User: How can a nanobody grip a helical surface where leucines and valines lie among charged and polar side chains? The target is a STAS domain-containing protein from Aliivibrio, possibly just one domain of it.

Target sequence: MPVMDLCEAKADEIQFNGALDRETVPNIWNKLTKWKPNTTQVKVDLAHVNRIDSAGLVLLLHLIEHAKSKNCHIMLTFVPNQLITLIELSNVESLFADHLNNAKVE

Starting nanobody: QVQLQESGGGLVQAGGSLRLSCAASGTSIRIPLGGWYRQAPGKEREFVATISSSGFPYYADSVKGRFTISRDNAKNTVYLQMNSLKPEDTAVYYCAVLTDSGTPERYWGQGTQVTVSS

This is the structural model for those sequences.
């Protein structure tokens, strides 16, 4: 099995692995500022995220904005319940509304 | 139970500056996320800025480059430095914090009025 980075960013997909928290976010964000999409929509795969805190929430907001500045729409997939709770309690649902695939909530 | 004390609002001329403070007190003093919201007369409350426990901030488009959110973890205080103020910034500003004492809970301040005259 390959050793996976905390963030695997490809031109058409981004995958996060492990923690998105105050310890991991600074290095992940430094990597993501260099990321360049080649499509108008990129999936962000959160299936392998096992912990997310407020720093992770803010990272995702910045990622959404970064992609938008490059004419790319982010769709979050396999969204963990921890993130849904953080979004709700933080009153930022409107900032994420167009970036969540509600088919996973059915 | 967490209590929030907001201060620093007031009347200022367009182009001026104000600094808002939001001090949190209570039995649990961990604040994973702090933020500022505002509500102008006749409008819905809107997001202004948020900052994580590590100091990672995010801003609404309408305030980017003019407002700076910061925090002092030792004092459990969140700040909003507002520069280059415009009449459209006139609103009641609310501090909101997310606490973590085992279960995340949200608290709102009472609001502080900011009035920007032309």
């Amino acid at each position: 099995m390959p050793v996976m980075d905390l963030c695997e960013a490809k031109a058409d997909e981004i995958q996060f692995n492990g923690a998105l928290d105050r310890e991991t976010v600074p290095n992940i964000w430094n990597k993501l500022t260099k990321w360049k999409p080649n499509t108008t929509q990129v999936k962000v795969d959160l299936a392998h995220v096992n912990r997310i805190d407020s720093a992770g929430l803010v990272l995702l907001l910045h990622l959404i904005e970064h992609a938008k500045s490059k004419n790319c729409h982010i769709m979050l997939t396999f969204v963990p319940n921890q993130l849904i709770t953080l979004i709700e309690l933080s009153n930022v649902e409107s900032l994420f509304a167009d970036h969540l695939n509600n088919a996973k909530v059915e | 139970q967490v209590q929030l004390q907001e201060s620093g609002g007031g009347l200022v001329q367009a182009g001026g500056s104000l600094r808002l403070s939001c001090a949190a007190s209570g039995t649990s003093i961990r604040i994973p996320l702090g933020g500022w919201y505002r509500q102008a007369p006749g409008k819905e409350r809107e997001f202004v800025a948020t900052i994580s426990s590590s100091g990672f901030p995010y801003y609404a488009d309408s305030v980017k480059g003019r407002f700076t959110i910061s925090r002092d973890n030792a004092k459990n205080t969140v700040y909003l430095q507002m520069n280059s103020l415009k009449p459209e910034d006139t609103a009641v500003y609310y501090c909101a914090v997310l606490t973590d004492s085992g279960t995340p809970e949200r608290y709102w301040g009472q609001g502080t009025q900011v009035t920007v005259s032309s």

Model: It has to cover nonpolar surface without stranding polar groups away from water. All structures and outcomes here are computed, not measured. Numbering is sequential along each chain, with no antibody scheme. Mutations are always in the binder, and each mutant is compared with the parent, the best design so far.

User: In CDR2, F56 lies against target V25, V58, L59 and H62. In CDR3, R106 touches target L89 and hydrogen-bonds to N91 and the E88 backbone. What do F56I and R106T do together?

Model: They are strongly disfavored by the calculation. No reliable pose emerges, so the loss of the ring cannot be separated from the loss of the arginine.

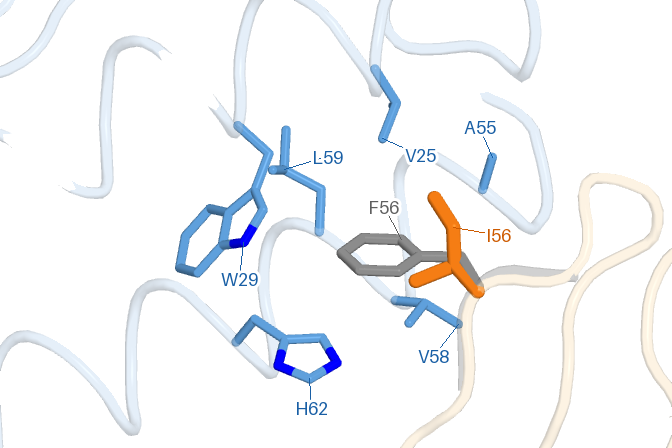
F56I laid onto the parent's pose near target V25, V58, L59 and H62, with the old side chain gray, the new one orange and target residues blue. Dashes in these pictures mark polar contacts in a single prediction; the description keeps to bonds found in a majority of the models.

User: And F56Y with R106L, replacing those same contacts?

Model: This mutant is predicted to bind worse. Its placement is also uncertain. Tyrosine adds a polar hydroxyl and leucine lacks side-chain hydrogen bonds, so either could be responsible.

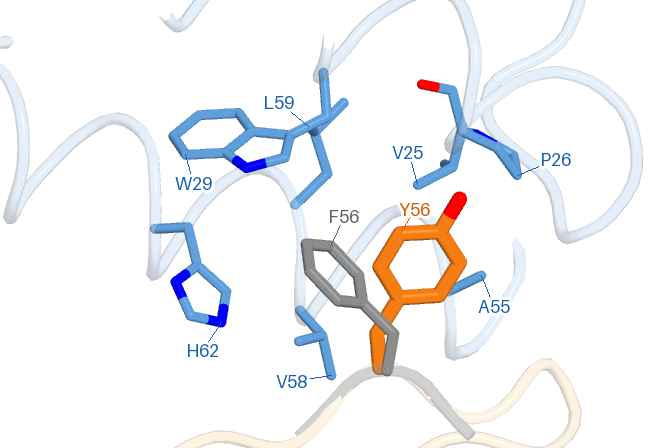
F56Y laid onto the parent's pose near target V25, W29, V58 and H62.

User: Y58 in CDR2 rests on target L61, H62 and E65. What about Y58F?

Model: The calculation favors it, and it becomes the parent. The ring keeps the same neighbors, although binder R106 loses touch with target N91. The hydroxyl may have cost more to take out of water than it returned.

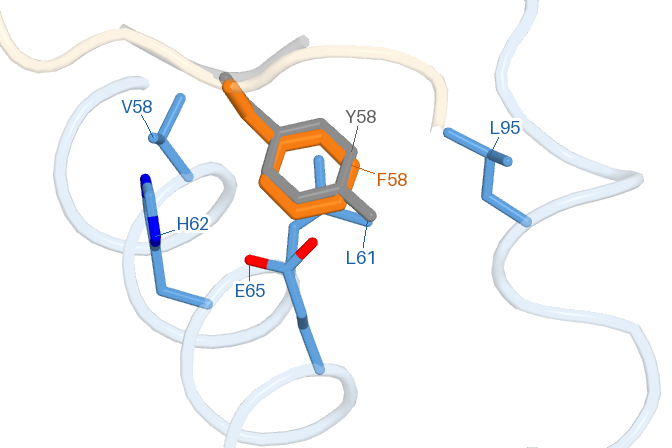
Y58F beside target L61, H62 and E65.

User: L33 in CDR1 touches target S54 and S90, while S52 in CDR2 meets target S54 and A55. How do L33T and S52Y fare?

Model: The pair is predicted to be very harmful. There is no dependable pose to inspect. Tyrosine might crowd the target helix, or threonine might cover too little of it.

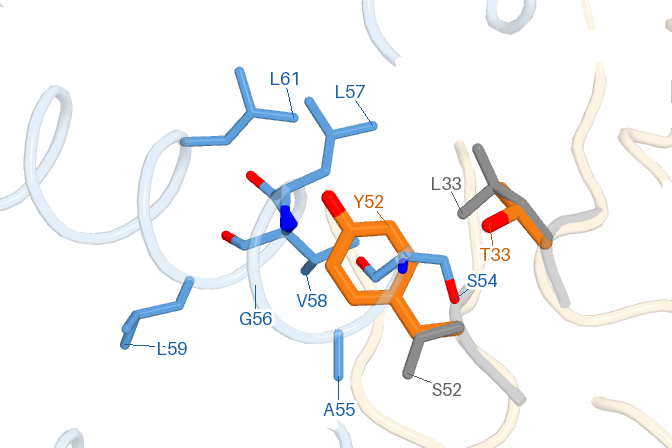
S52Y and L33T laid onto the parent's pose near target S54, A55 and V58.

User: S53 in CDR2 only grazes target R22 and S54, and P104 in CDR3 touches target L89. What follows from S53D with P104I?

Model: Predicted binding is much better, and both are carried forward. Binder D53 forms a salt bridge with target R22, while I104 stays on L89. Charge pairing and a better nonpolar fit are both plausible, but neither mutation is tested alone.

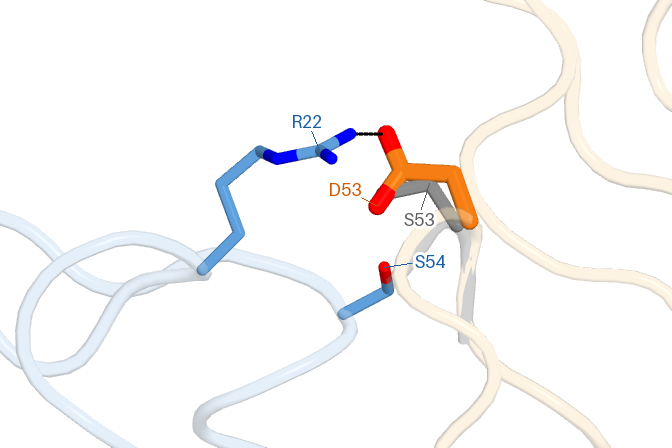
S53D beside target R22 and S54.

User: Binder S52 still meets target S54 and A55, and F56 now reaches W29 as well as V25, V58, L59 and H62. What about S52N with F56Y?

Model: The calculation strongly disfavors them. N52 touches target S54 and V58, but Y56 merely brushes V58, and binder R30 comes near the like-charged target R22. Vacating the nonpolar patch probably hurts, though either mutation could cause that.

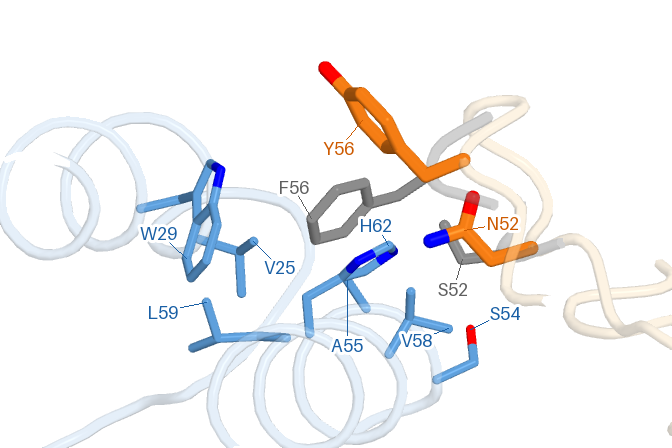
F56Y and S52N near target V25, S54, V58 and H62.

User: F58 covers target L61, H62 and E65, and I104 touches target L89. What happens with F58K and I104L?

Model: Much worse binding is predicted. The model cannot place this mutant confidently. Exchanging a ring for a charge is the more drastic change, but the pair does not settle the cause.

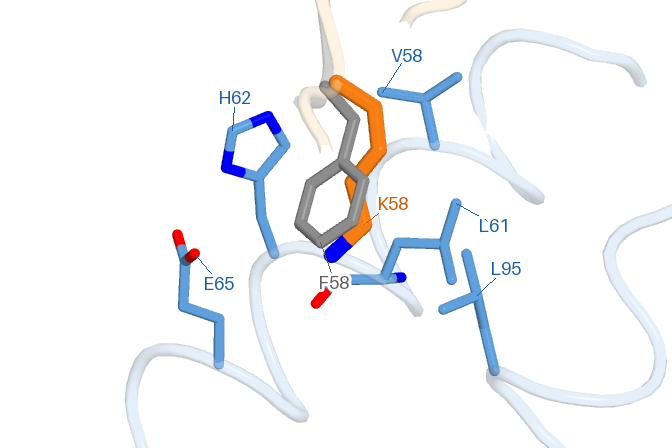
F58K laid onto the parent's pose near target L61, H62 and E65.

User: What does F56A do alone, given that the ring spans target V25, W29, V58, L59 and H62?

Model: It is predicted to be highly harmful. Alanine hardly reaches V58, binder S52 leaves target A55, and binder R30 again approaches R22. This patch appears to need a large nonpolar side chain.

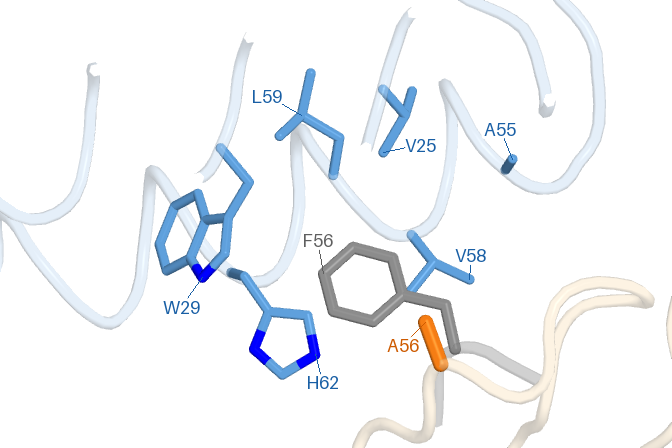
F56A near target V25, W29, V58, L59 and H62.

User: L98 in CDR3 sits against target L89. How about L98F?

Model: It is heavily disfavored by the calculation. Phenylalanine still touches L89, so the contacts don't explain the loss. The rigid ring may fit the space poorly.

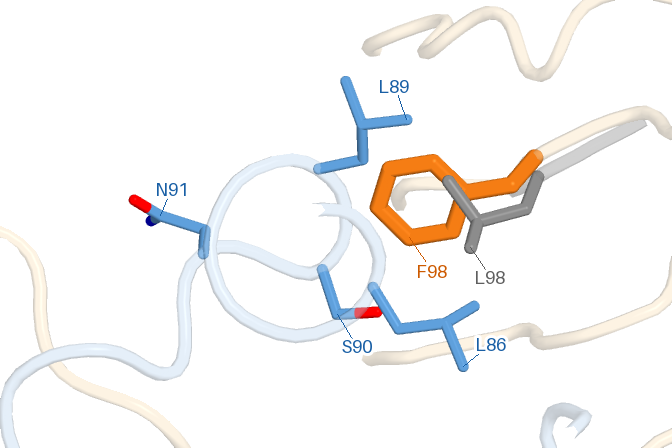
L98F near target L86, L89, S90 and N91.

User: Binder L33 now touches just target S54, and R106 hydrogen-bonds to target N91 and the E88 and L89 backbones. What of L33H with R106T?

Model: Together they are predicted to bind far worse. H33 gains a hydrogen bond to target S54, while T106 keeps only the L89 backbone bond. Binder D53 also ends up near the target's own D53. Lost arginine contacts and charge repulsion may each contribute.

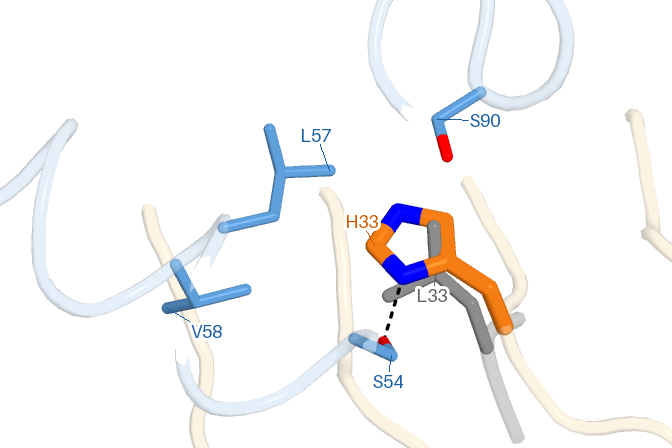
L33H near target S54, L57, V58 and S90.

User: What if F58I replaces the ring on target L61, H62 and E65?

Model: That is predicted to be harmful. The pose shifts, and I58 trades H62 for target L95. Binder F47 leaves target V92, and the P32 backbone loses its hydrogen bond to target S54. Hydrophobicity alone seems insufficient without the flat shape.

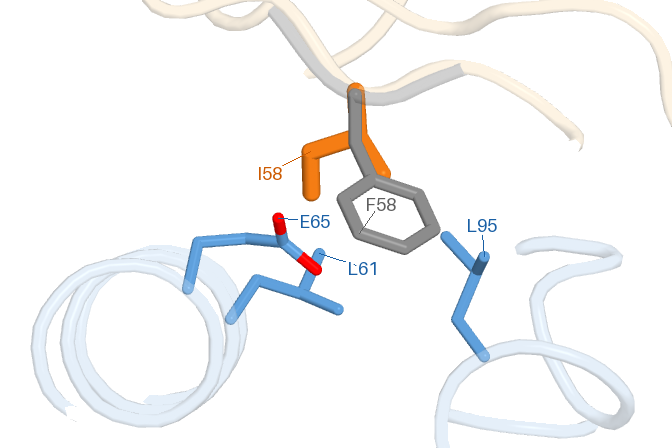
F58I near target L61, E65 and L95, with the old binder laid onto the new pose.

User: The binder's own S54, in CDR2, touches target R22. What does S54T do?

Model: It is predicted to be harmless but no help, so the parent stays. Threonine keeps the R22 contact, suggesting room for a methyl, though the P32 backbone bond to target S54 disappears.

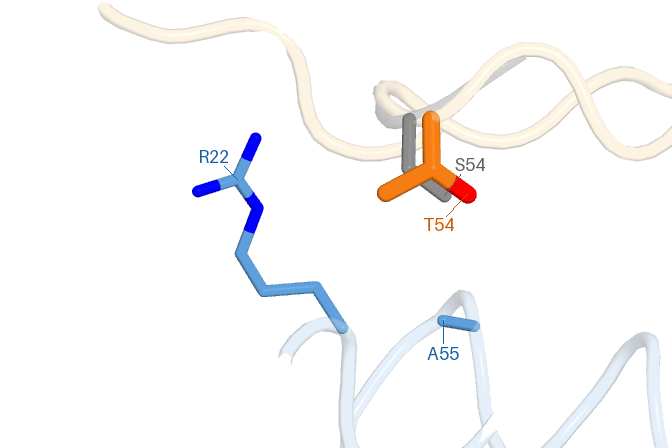
Binder S54T beside target R22 and A55.

User: And S52T, where the serine meets target S54 and A55?

Model: This one is favored by the calculation and becomes the parent. T52 rests on target V58 instead, probably giving its methyl a nonpolar partner. The P32 backbone bond is lost here too, so it looks dispensable.

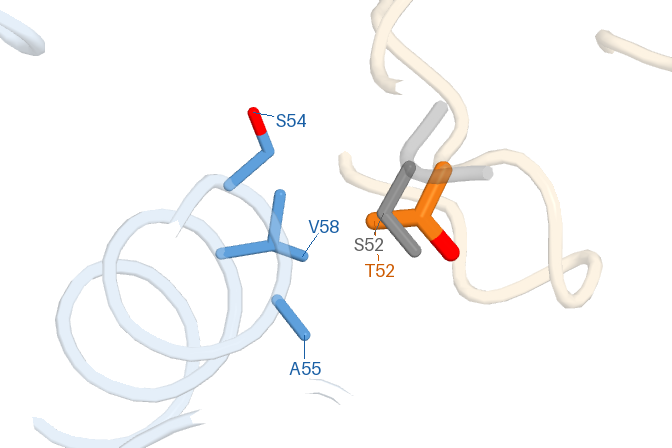
S52T near target S54, A55 and V58.

User: Binder S54 now only skims target R22, while F58 remains on target L61, H62 and E65. What about S54Y with F58A?

Model: The mutant is predicted to bind much worse. Y54 reaches target R22 and A55, but A58 retains only L61. Losing the ring is the likely cost, though the tyrosine's effect is not isolated.

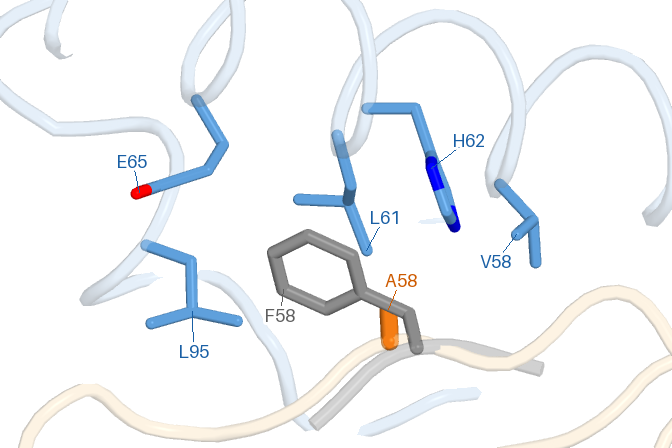
F58A near target L61, H62 and E65.

User: What does F58K do by itself at that L61, H62 and E65 site?

Model: The calculation disfavors it sharply. No trustworthy pose results. Lysine could in principle pair with target E65, but apparently cannot replace the ring's packing, which may also explain the earlier result with I104L.

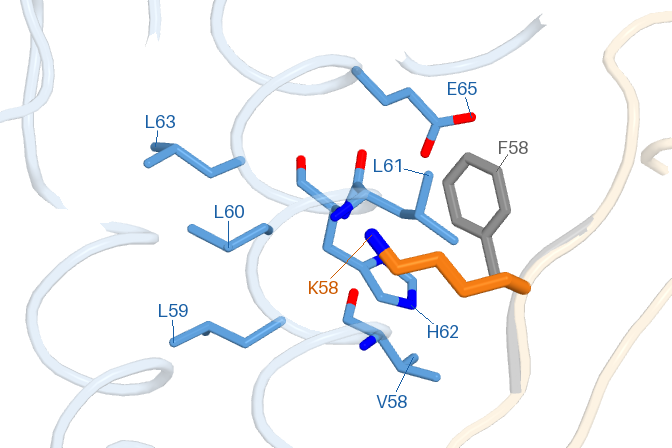
F58K laid onto the parent's pose near target L61, H62 and E65.

User: With F58 on those same residues and L98 on target L89, how do F58H and L98A fare?

Model: They are predicted to be very harmful. The binder shifts, taking H58 to target N91, V92 and L95, with a hydrogen bond to the N91 backbone. A98 scarcely reaches L89, and binder Y37 loses its bond to the target S90 backbone. Either mutation may loosen the original seating.

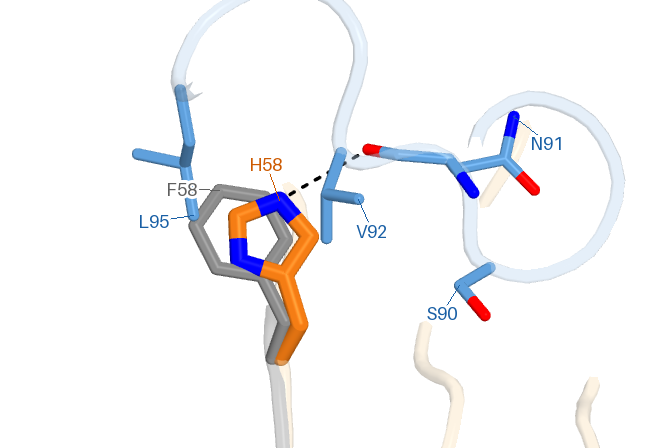
F58H near target N91, V92 and L95, with the old binder laid onto the new pose.

User: I104 lies against target L89. What about I104V?

Model: The prediction is essentially unchanged, and the parent keeps isoleucine. Valine also touches L89, so the extra carbon seems to matter little.

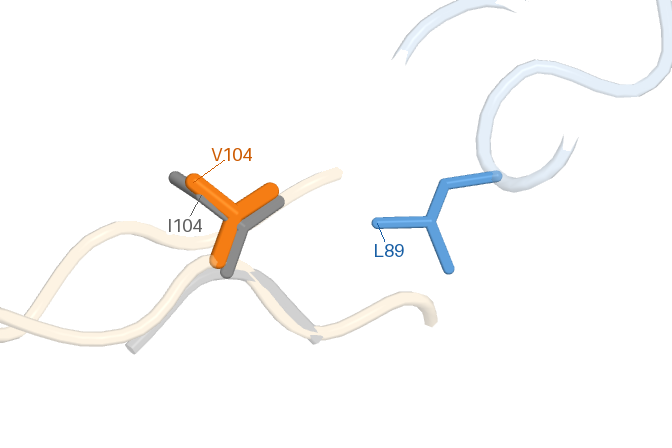
I104V beside target L89.

User: Which design comes out best, and what does this target want?

Model: The best carries S52T, S53D, Y58F and P104I. It has a confidently modelled interface and is predicted to bind far better than the start.

Final nanobody: QVQLQESGGGLVQAGGSLRLSCAASGTSIRIPLGGWYRQAPGKEREFVATITDSGFPFYADSVKGRFTISRDNAKNTVYLQMNSLKPEDTAVYYCAVLTDSGTIERYWGQGTQVTVSS

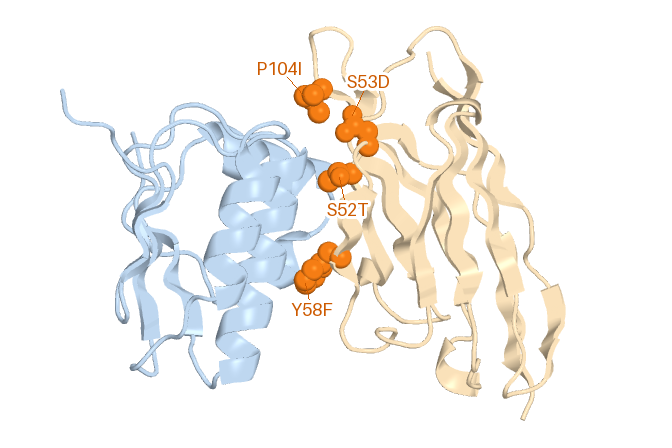
The whole final complex, with the target pale blue, the binder pale orange and side chains that differ from the start as orange spheres.

The predictions favor two phenylalanines in CDR2: F56 across target V25, W29, V58, L59 and H62, and F58 across target L61, H62 and E65. Nearby, they favor a small threonine at 52 against target V58. An aspartate at 53 facing target R22 is supported too, though only jointly with P104I.

In CDR3, they favor covering target L89 with leucine at 98 and isoleucine or valine at 104. R106 bonds to the target backbone there, and every mutant lacking it fares worse, always with a second mutation present. The framework contributes contacts that no mutation tests: Y37 with target S90 and N91, F47 with V92 and L95, and K64 with E65.

The predictions argue against shrinking F56, making position 58 charged or aliphatic, and enlarging L98 to phenylalanine.